How does a small antibody domain hold a surface that offers so many different kinds of chemistry at once? The target is a META domain-containing protein from the bacterium Demequina, and the sequence used here may be just one domain of it. The site mixes the acids Asp88, Asp100 and Asp118 with the broad aromatic ring of Trp90, a flexible loop around Gly111 and Gln113, and a strand from Leu114 to Asp118. A binder must satisfy charge, cover greasy patches and meet exposed backbone, all without clashing.

The target reads: MAVTTRWIAASAAGLVLMMSGCSSSTAPDPVGTWGAADNANPQLILSSDGTVTGTDGCNTLNGNWTLEGDTVEFGPFASTRMACPDVDTWLANAVSATIDFDAMHLMDSTGAQLGTLDKQES

The binder is a nanobody, a single domain that makes contact mainly through three loops, CDR1, CDR2 and CDR3. The starting design reads: QVQLQESGGGLVQPGGSLRLSCSASGSTSSISSMGWYRQALGKQRELVANIFRSGNAIYIDSVKGRFTISRDNAKNMVYLQMNSLKPEDTAVYFCNAFVPSRGGRGPGDDYWGQGTQVTVSS

In silico complex, binder last:
């Protein structure tokens, strides 16, 4: 009695690795213009070189941004020094942000939400 | 115009777990984020965790790895799973909802629940 059992498990399938196989868009693109270009409206413009320019509705803001996971971190803003007693300059206090679809949510140093800027043009 | 109702607080031993729930009602379509703050006796209210519509979540360092915030957008519910509880987690926990201002012209509005007591005691 000759019993020959041959197990040929030649599965060479799946050697093609999808290196960019992330189907979820959980990594937002912070680059763009956030907030309407309108008098007294706050606005930030984030550039691909890591710079931020904008206004808190009163003063010009300048700074830098980095992306830490899903959180945008701002360096300290440099600001002009105009007085605008009727403008709430809340954006000047932002230290971080998170992107939520086409909205940027800005937080202060305690993590509390300060406000939201909508992305301009998609 | 947003009403928040918390539940799930109580007394637990160190190392124990609790799950807090919060339901939002009223003008809920305008809520950009929901979260939890806590206030220990004689201390200022502090952020614990916040979650945005996208599911992106922010935690303070002292609760990272122990607490998990989650959100059911269809039911306007937010949950806080608190594991490995410590005596320093003892506080009144407040549900929070944030409604951004239109166009970013001012800070948004915070809405608060009435609070639920969490006590961690041996």
């Amino acid at each position: 009695m000759a019993v020959t059992t041959r197990w040929i498990a030649a599965s060479a399938a799946g050697l093609v690795l999808m290196m960019s196989g992330c189907s979820s868009s959980t990594a937002p693109d912070p680059v763009g213009t956030w907030g309407a270009a309108d008098n007294a409206n706050p606005q930030l413009i984030l550039s691909s070189d890591g710079t931020v320019t904008g206004t808190d509705g009163c003063n010009t803001l300048n700074g830098n941004w980095t992306l830490e996971g899903d959180t945008v971190e701002f360096g300290p803003f440099a600001s002009t020094r105009m007085a605008c007693p009727d403008v709430d300059t809340w954006l000047a206090n932002a230290v971080s942000a998170t992107i939520d679809f086409d909205a940027m949510h800005l937080m202060d140093s305690t993590g509390a939400q300060l406000g939201t800027l909508d992305k301009q043009e998609s | 115009q947003v009403q928040l109702q918390e539940s799930g607080g109580g007394l637990v031993q160190p190392g124990g777990s609790l799950r807090l729930s919060c339901s939002a009602s009223g003008s809920t379509s305008s809520i950009s984020s929901m979260g939890w703050y806590r206030q220990a006796l004689g201390k200022q209210r502090e952020l614990v965790a916040n979650i945005f519509r996208s599911g992106n979540a922010i935690y303070i360092d002292s609760v990272k790895g122990r607490f998990t915030i989650s959100r059911d957008n269809a039911k306007n519910m937010v949950y806080l799973q608190m594991n490995s509880l410590k005596p320093e987690d003892t506080a009144v926990y407040f549900c929070n909802a944030f409604v951004p201002s239109r166009g970013g012209r001012g800070p948004g509005d915070d809405y608060w629940g009435q609070g639920t007591q969490v006590t961690v005691s041996s």

Residues are numbered sequentially along each chain as shown, not by an antibody scheme. Nothing here has been tested at the bench; the structures and the effects on binding are all a model's predictions.

In the starting design, binder Ser33 in CDR1 hydrogen-bonds to target Gln113. In CDR2, Phe52 lies against Thr98, Asp100 and His105, while Ser54 and Asn56 bond to Asp100 and Thr98. In CDR3, Phe98 covers Gln113 and Gly115, and Arg105 forms a salt bridge with Asp38. This design is the first reference.

What happens if S33A and G104D are made together? Ser33 gives the hydrogen bond to Gln113, and Gly104, in CDR3, uses its backbone to bond to target Trp90. The candidate is predicted to diminish binding, so the reference stays. The model finds no pose it trusts, so there are no new contacts to read. Alanine has no hydroxyl with which to keep the Gln113 bond, which may contribute, but the pair cannot be separated.

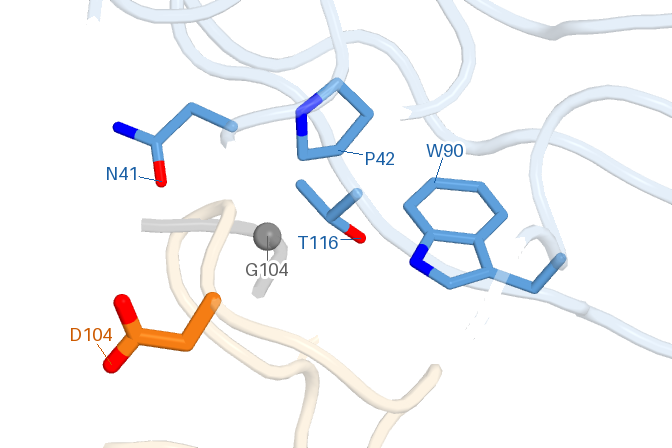
G104D in close-up, laid onto the earlier design's pose, with the old side chain gray, the new one orange and target residues Asn41, Pro42, Trp90 and Thr116 blue. Only one of the repeated predictions is pictured each time, with dashes for its possible hydrogen bonds; the text counts only contacts that most of the models share.

What does S101R do on its own? Ser101 sits in CDR3 and has no steady contact with the target. The replacement is predicted to leave binding about unchanged, and the reference is kept. Arg101 finds no steady partner either, although nearby Pro107 now rests on target Trp90. A long charged side chain that meets nothing is likely to matter little.

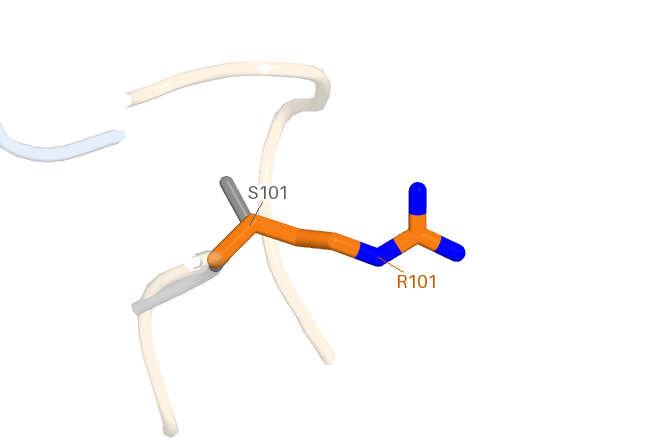
S101R in close-up, with no target residue close enough to be drawn.

And if S101R is joined by N56I? Asn56, in CDR2, hydrogen-bonds to target Thr98, while Ser101 still touches nothing steadily. Together they are predicted to boost binding, and both replacements enter the new reference. Since S101R alone changes little, the gain appears to come from N56I. Ile56 only grazes Asp70, Thr98 and Ile99. Elsewhere, the backbone of Gly108 pairs with that of target Leu114, while Ile58 lets go of Met107. Perhaps a greasy side chain is easier to bury here than an amide, though its contacts are too light to prove it.

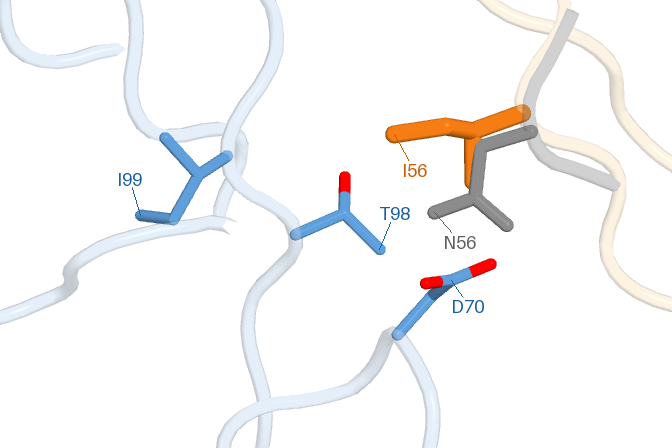
N56I in close-up, with target residues Asp70, Thr98 and Ile99.

Can asparagine stand in for two CDR3 prolines, through P100N and P107N? Pro100 lies against target Thr116, and Pro107 against Asp88 and Trp90. This candidate is predicted to diminish binding, and the reference holds. Yet the new residues do make contacts: Asn100 hydrogen-bonds to Thr116, and Asn107 bonds to Asp88 while still touching Trp90. The whole pose shifts, however, and backbone bonds from Ser54 to Asp100, Gly104 to Trp90 and Gly108 to Leu114 disappear. Asparagine is less rigid than proline, so the loop may hold its shape less well.

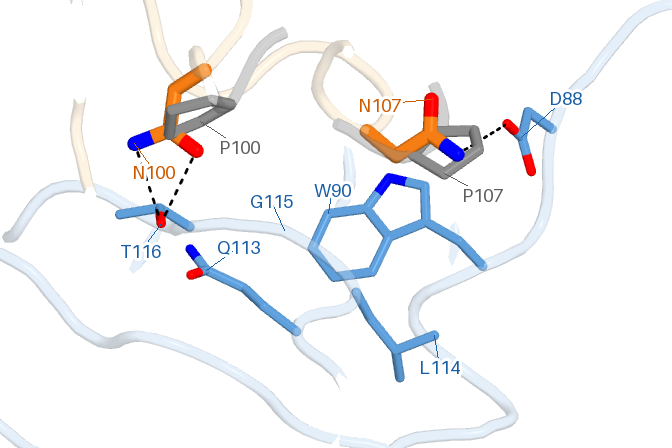
P100N and P107N in close-up, with target residues Asp88, Trp90, Gln113, Leu114, Gly115 and Thr116.

What follows from S54N, F98Y and G103L together? Ser54 in CDR2 bonds to target Asp100 through both backbone and side chain and leans on Phe101. Phe98 covers Gln113 and Gly115, and Gly103, also in CDR3, only skims Asn41 and Pro42. Binding is predicted to be greatly diminished, and nothing is carried forward. No trustworthy pose emerges. All three replacements add bulk, which a close-fitting surface may not accommodate, but the culprit cannot be named.

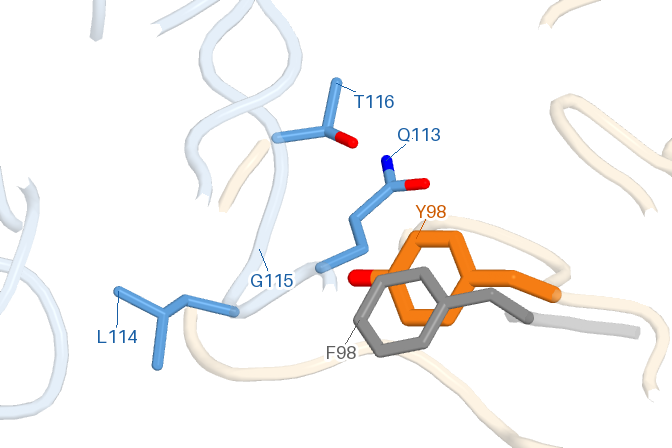
F98Y in close-up, with target residues Gln113, Leu114, Gly115 and Thr116.

Does F98Y fare differently beside R53Y? Arg53, in CDR2, lightly brushes target Asp100 and Phe101, and Phe98 again covers Gln113 and Gly115. The model predicts another large drop in binding, and the reference remains. Again it reaches no dependable pose. F98Y is common to this candidate and the previous one, so the added hydroxyl is a suspect, perhaps because it puts a polar group where a greasy ring sits. It has not been tried alone.

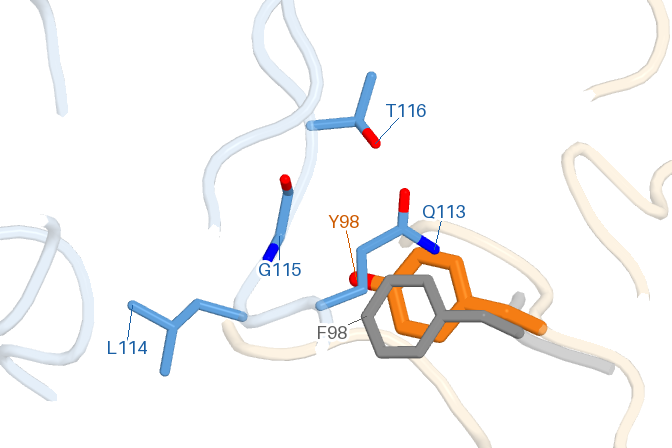
F98Y in close-up, from the candidate that also carries R53Y, with target residues Gln113, Leu114, Gly115 and Thr116.

What about A57I, a single change in CDR2 next to Ile56? Ala57 has no steady contact with the target. The replacement is predicted to diminish binding, so Ala57 stays. The pose is not reliable enough to show where Ile57 goes. With no contact lost directly, the contacts do not explain the result; the extra bulk may disturb the loop itself.

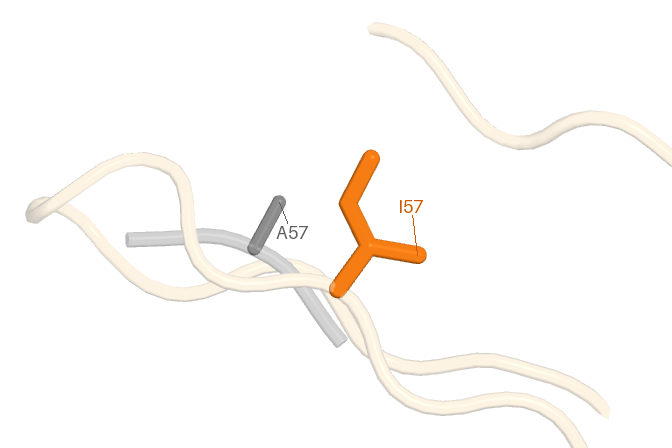
A57I in close-up, with no target residue close enough to be drawn.

How does the tip of CDR3 respond to R105S with G106P? In the current reference Arg105 rests on target Asn41, and the backbone of Gly106 hydrogen-bonds to Trp90. The pair is predicted to boost binding, and both replacements join the reference. Ser105 and Pro106 themselves barely graze Asp88. The binder settles differently: Asn50 now bonds to the backbone of target Gly111, Phe52 reaches Met107 and Ile56 rests on Thr98, while Ser54 gives up its contacts with Asp100 and Phe101. A shorter side chain at 105 may allow this new seating, but the two changes cannot be told apart.

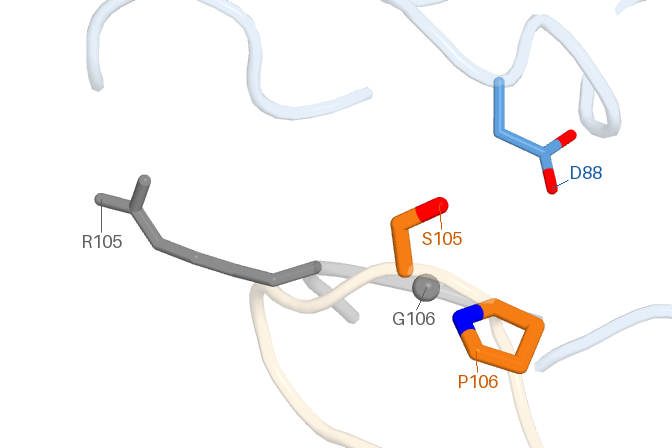
R105S and G106P in close-up, the old binder laid onto the new pose, with target residue Asp88.

What if Ser33 becomes leucine, S33L? Ser33 still holds its hydrogen bond to target Gln113 from CDR1. The candidate is predicted to diminish binding severely, and Ser33 is retained. No pose can be trusted. Leucine is larger than serine and cannot make the side-chain hydrogen bond, so both size and polarity may count against it.

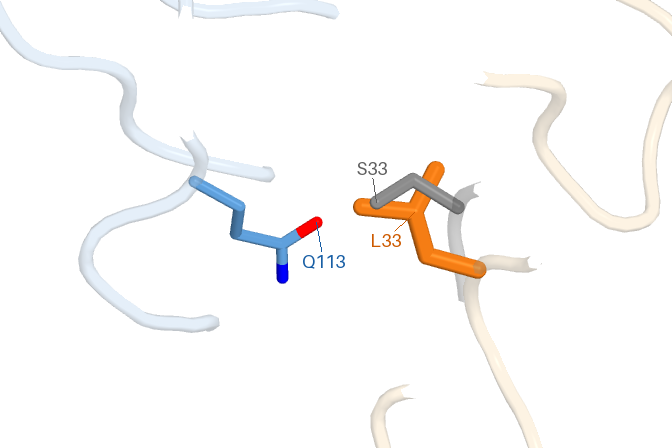
S33L in close-up, with target residue Gln113.

Would a side chain that can hydrogen-bond do better there, as in S33K? The residue replaced is the same Ser33, with the same bond to Gln113. Binding is again predicted to fall sharply, and the reference is unchanged. The pose is unreliable here too. Lysine can form hydrogen bonds, so that ability alone does not seem enough; its length and charge probably suit this spot poorly.

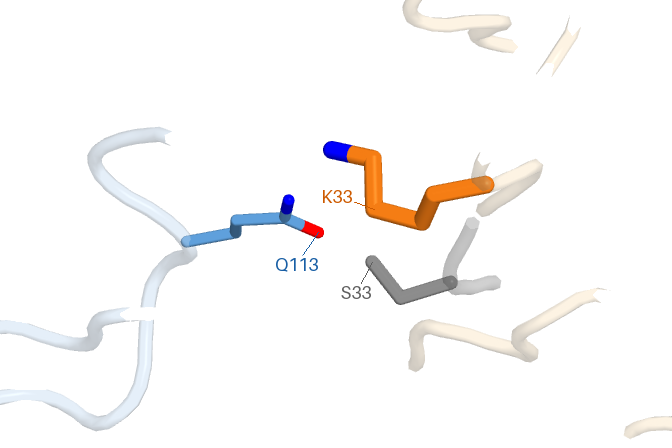
S33K in close-up, with target residue Gln113.

What becomes of the interface with F52T and P106Y? Phe52, in CDR2, now covers target Thr98, His105, Met107 and Gln113, whereas Pro106 in CDR3 only grazes Asp88. The prediction is a heavy loss of binding, so neither replacement is kept. The model cannot place the candidate with confidence. Threonine is far too small to cover what a phenylalanine ring covers, a likely part of the problem, though P106Y may share the blame.

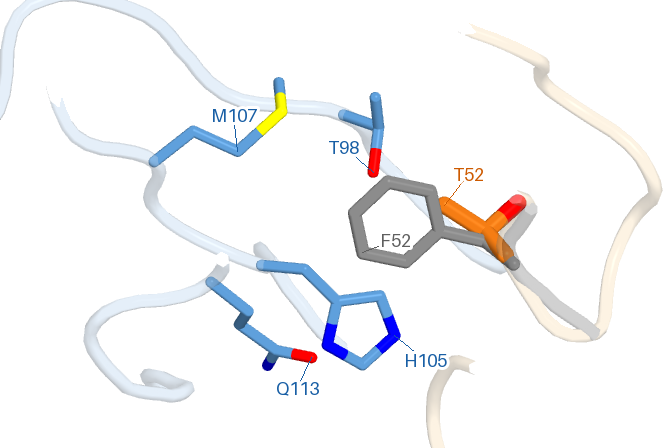
F52T in close-up, laid onto the earlier design's pose, with target residues Thr98, His105, Met107 and Gln113.

What does P106L do alone? Pro106 still only skims target Asp88. This candidate, too, is predicted to diminish binding, and proline stays. Leu106 lightly touches Asp88 and Trp90 as the pose shifts. Ser54 regains a bond to Asp100, Ile58 meets Thr98 and the backbone of Gly104 bonds to Trp90, but Asn50 loses Gly111, Phe52 loses Met107 and Ile56 loses Thr98. The larger, more flexible leucine may upset the seating without earning a firm contact of its own.

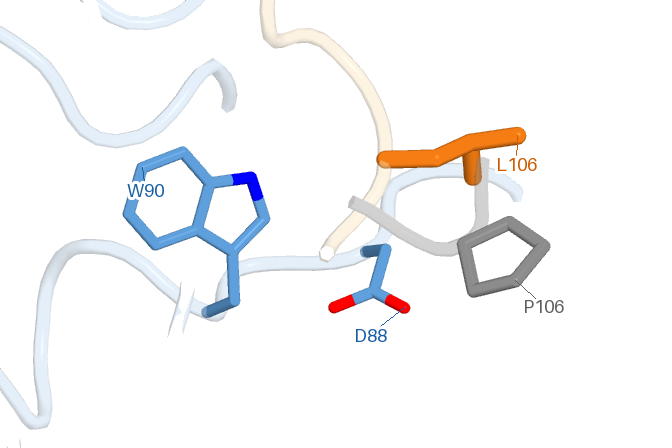
P106L in close-up, with target residues Asp88 and Trp90.

Does it matter which positive charge sits at 102, as R102K asks? Arg102 in CDR3 forms a salt bridge with target Asp118 and also lies against Thr116. The replacement is predicted to boost binding, and Lys102 joins the reference. Surprisingly, Lys102 has no steady contact. Nearby, the backbone of Gly104 bonds to Trp90, the side chain of Ser105 bonds to the backbone of Ala40, and Pro107 trades Leu114 for Asp88. These gains may offset the lost salt bridge, but the contacts do not fully explain the result.

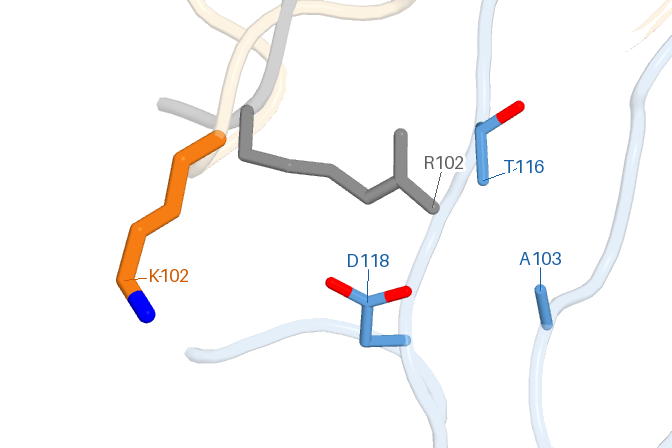
R102K in close-up, with target residues Ala103, Thr116 and Asp118.

What if position 106 returns to glycine, P106G? In this reference Pro106 has no steady contact with the target. On its own the replacement is predicted to diminish binding, and Pro106 stays. Gly106 does pair backbone to backbone with target Thr116, and the shifted pose brings Phe52 onto Asp100 and restores both Ser54 bonds to Asp100. In exchange, Ser32 loses Gln113, Asn50 loses the Gly111 backbone and Phe52 loses Met107. Glycine's extra flexibility may carry a cost that its new bond does not cover.

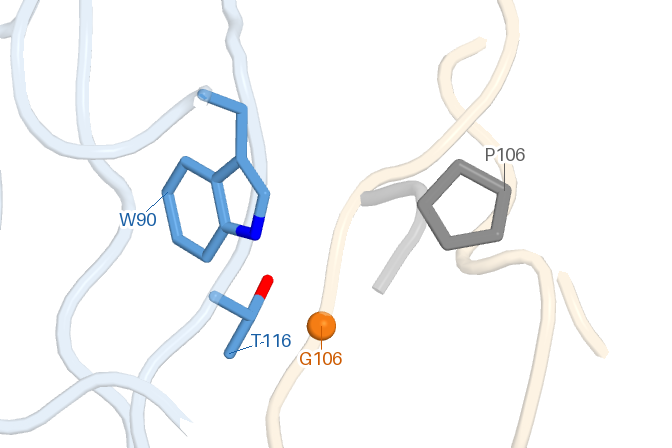
P106G in close-up, the old binder laid onto the new pose, with target residues Trp90 and Thr116.

Could G103M and P107K strengthen the CDR3 tip? Gly103 barely meets target Asn41 and Pro42, while Pro107 rests on Asp88 and Trp90. Binding is predicted to be greatly diminished, and both original residues remain. No convincing pose appears. Lysine might be expected to welcome Asp88, yet any such attraction does not rescue the pair; losing proline's compact, rigid shape may matter more. G103M could equally be responsible.

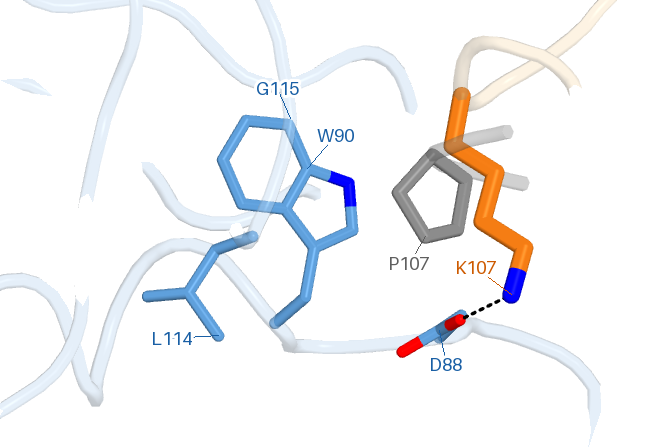
P107K in close-up, with target residues Asp88, Trp90, Leu114 and Gly115.

How do A57I, P106G and D110N behave as a trio? Ala57 in CDR2, and Pro106 and Asp110 in CDR3, all lack steady contacts with the target. Together they are predicted to boost binding, and all three become part of the reference. Gly106 again pairs with the Thr116 backbone, the side chain of Asn110 bonds to the backbone of Gln113, and Ile57 still touches nothing steadily. The framework residue Tyr37 now bonds to the Gly111 backbone and covers Gly111 and Ala112, while Ser32, Asn50 and Phe52 lose the same contacts as with P106G alone. As P106G by itself is unfavorable, the gain depends on its companions, A57I, D110N or both. Removing a negative charge at 110 may help, but no candidate isolates it.

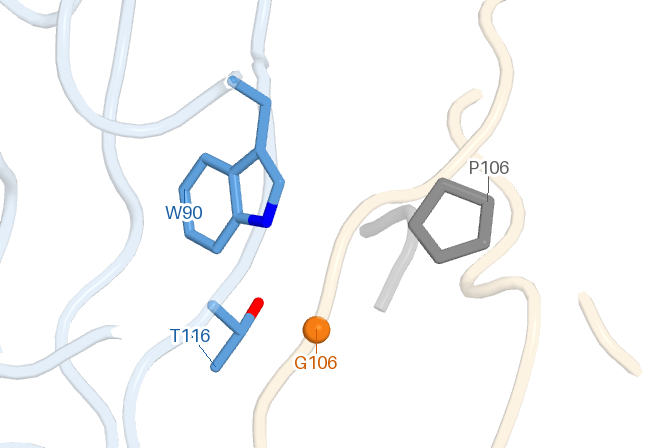
P106G in close-up, from the candidate that also carries A57I and D110N, the old binder laid onto the new pose, with target residues Trp90 and Thr116.

Which design stands best overall? It is this last one, predicted to bind far better than the starting design. It carries N56I, A57I, S101R, R102K, R105S and D110N, with position 106 back to its original glycine. Its sequence reads: QVQLQESGGGLVQPGGSLRLSCSASGSTSSISSMGWYRQALGKQRELVANIFRSGIIIYIDSVKGRFTISRDNAKNMVYLQMNSLKPEDTAVYFCNAFVPRKGGSGPGDNYWGQGTQVTVSS

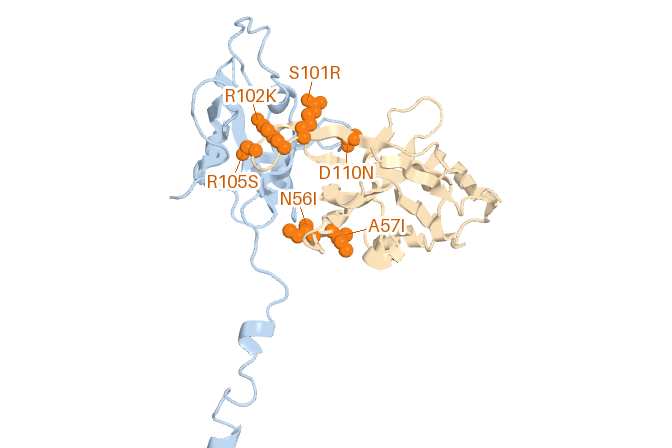
The whole final complex, with the target pale blue, the binder pale orange and the side chains that differ from the start shown as orange spheres.

What, then, does this target want from a binder? The predictions favor a small hydroxyl at 33, facing Gln113: leucine and lysine there are strongly unfavorable, and alanine fails in company with G104D. They favor broad aromatic rings at 52 and 98, where Phe52 covers His105 and Gln113, and Phe98 covers Gln113, Leu114 and Gly115. F52T and F98Y appear only in poor combinations, so the warning against them is sensible but unproven.

At 56, a greasy isoleucine is favored over asparagine, and in the final design it lies against Asp100. Ser54 also bonds to Asp100 there, but that bond comes and goes among better and worse candidates, so it is no guarantee of success. At 107, a compact proline against Trp90 looks worth keeping, since asparagine and lysine both occur in weaker candidates. Gly106 and Gly108 meet the strand at Thr116 and Leu114 through their backbones, but glycine at 106 pays off only in the right company.

Charge needs care. Lysine is favored over arginine at 102 even though it gives up the salt bridge to Asp118, while Arg101, neutral when first tried, pairs with Asp88 in the final model. Serine at 105 and asparagine at 110 both bond to target backbone there, though each arrived with partners and cannot claim sole credit. A57I is unfavorable alone and acceptable only within the final trio. The predictions therefore advise against adding bulk at 33 or 106, and suggest caution with it at 103. They also favor judging each replacement by how the whole binder settles, not by one new contact.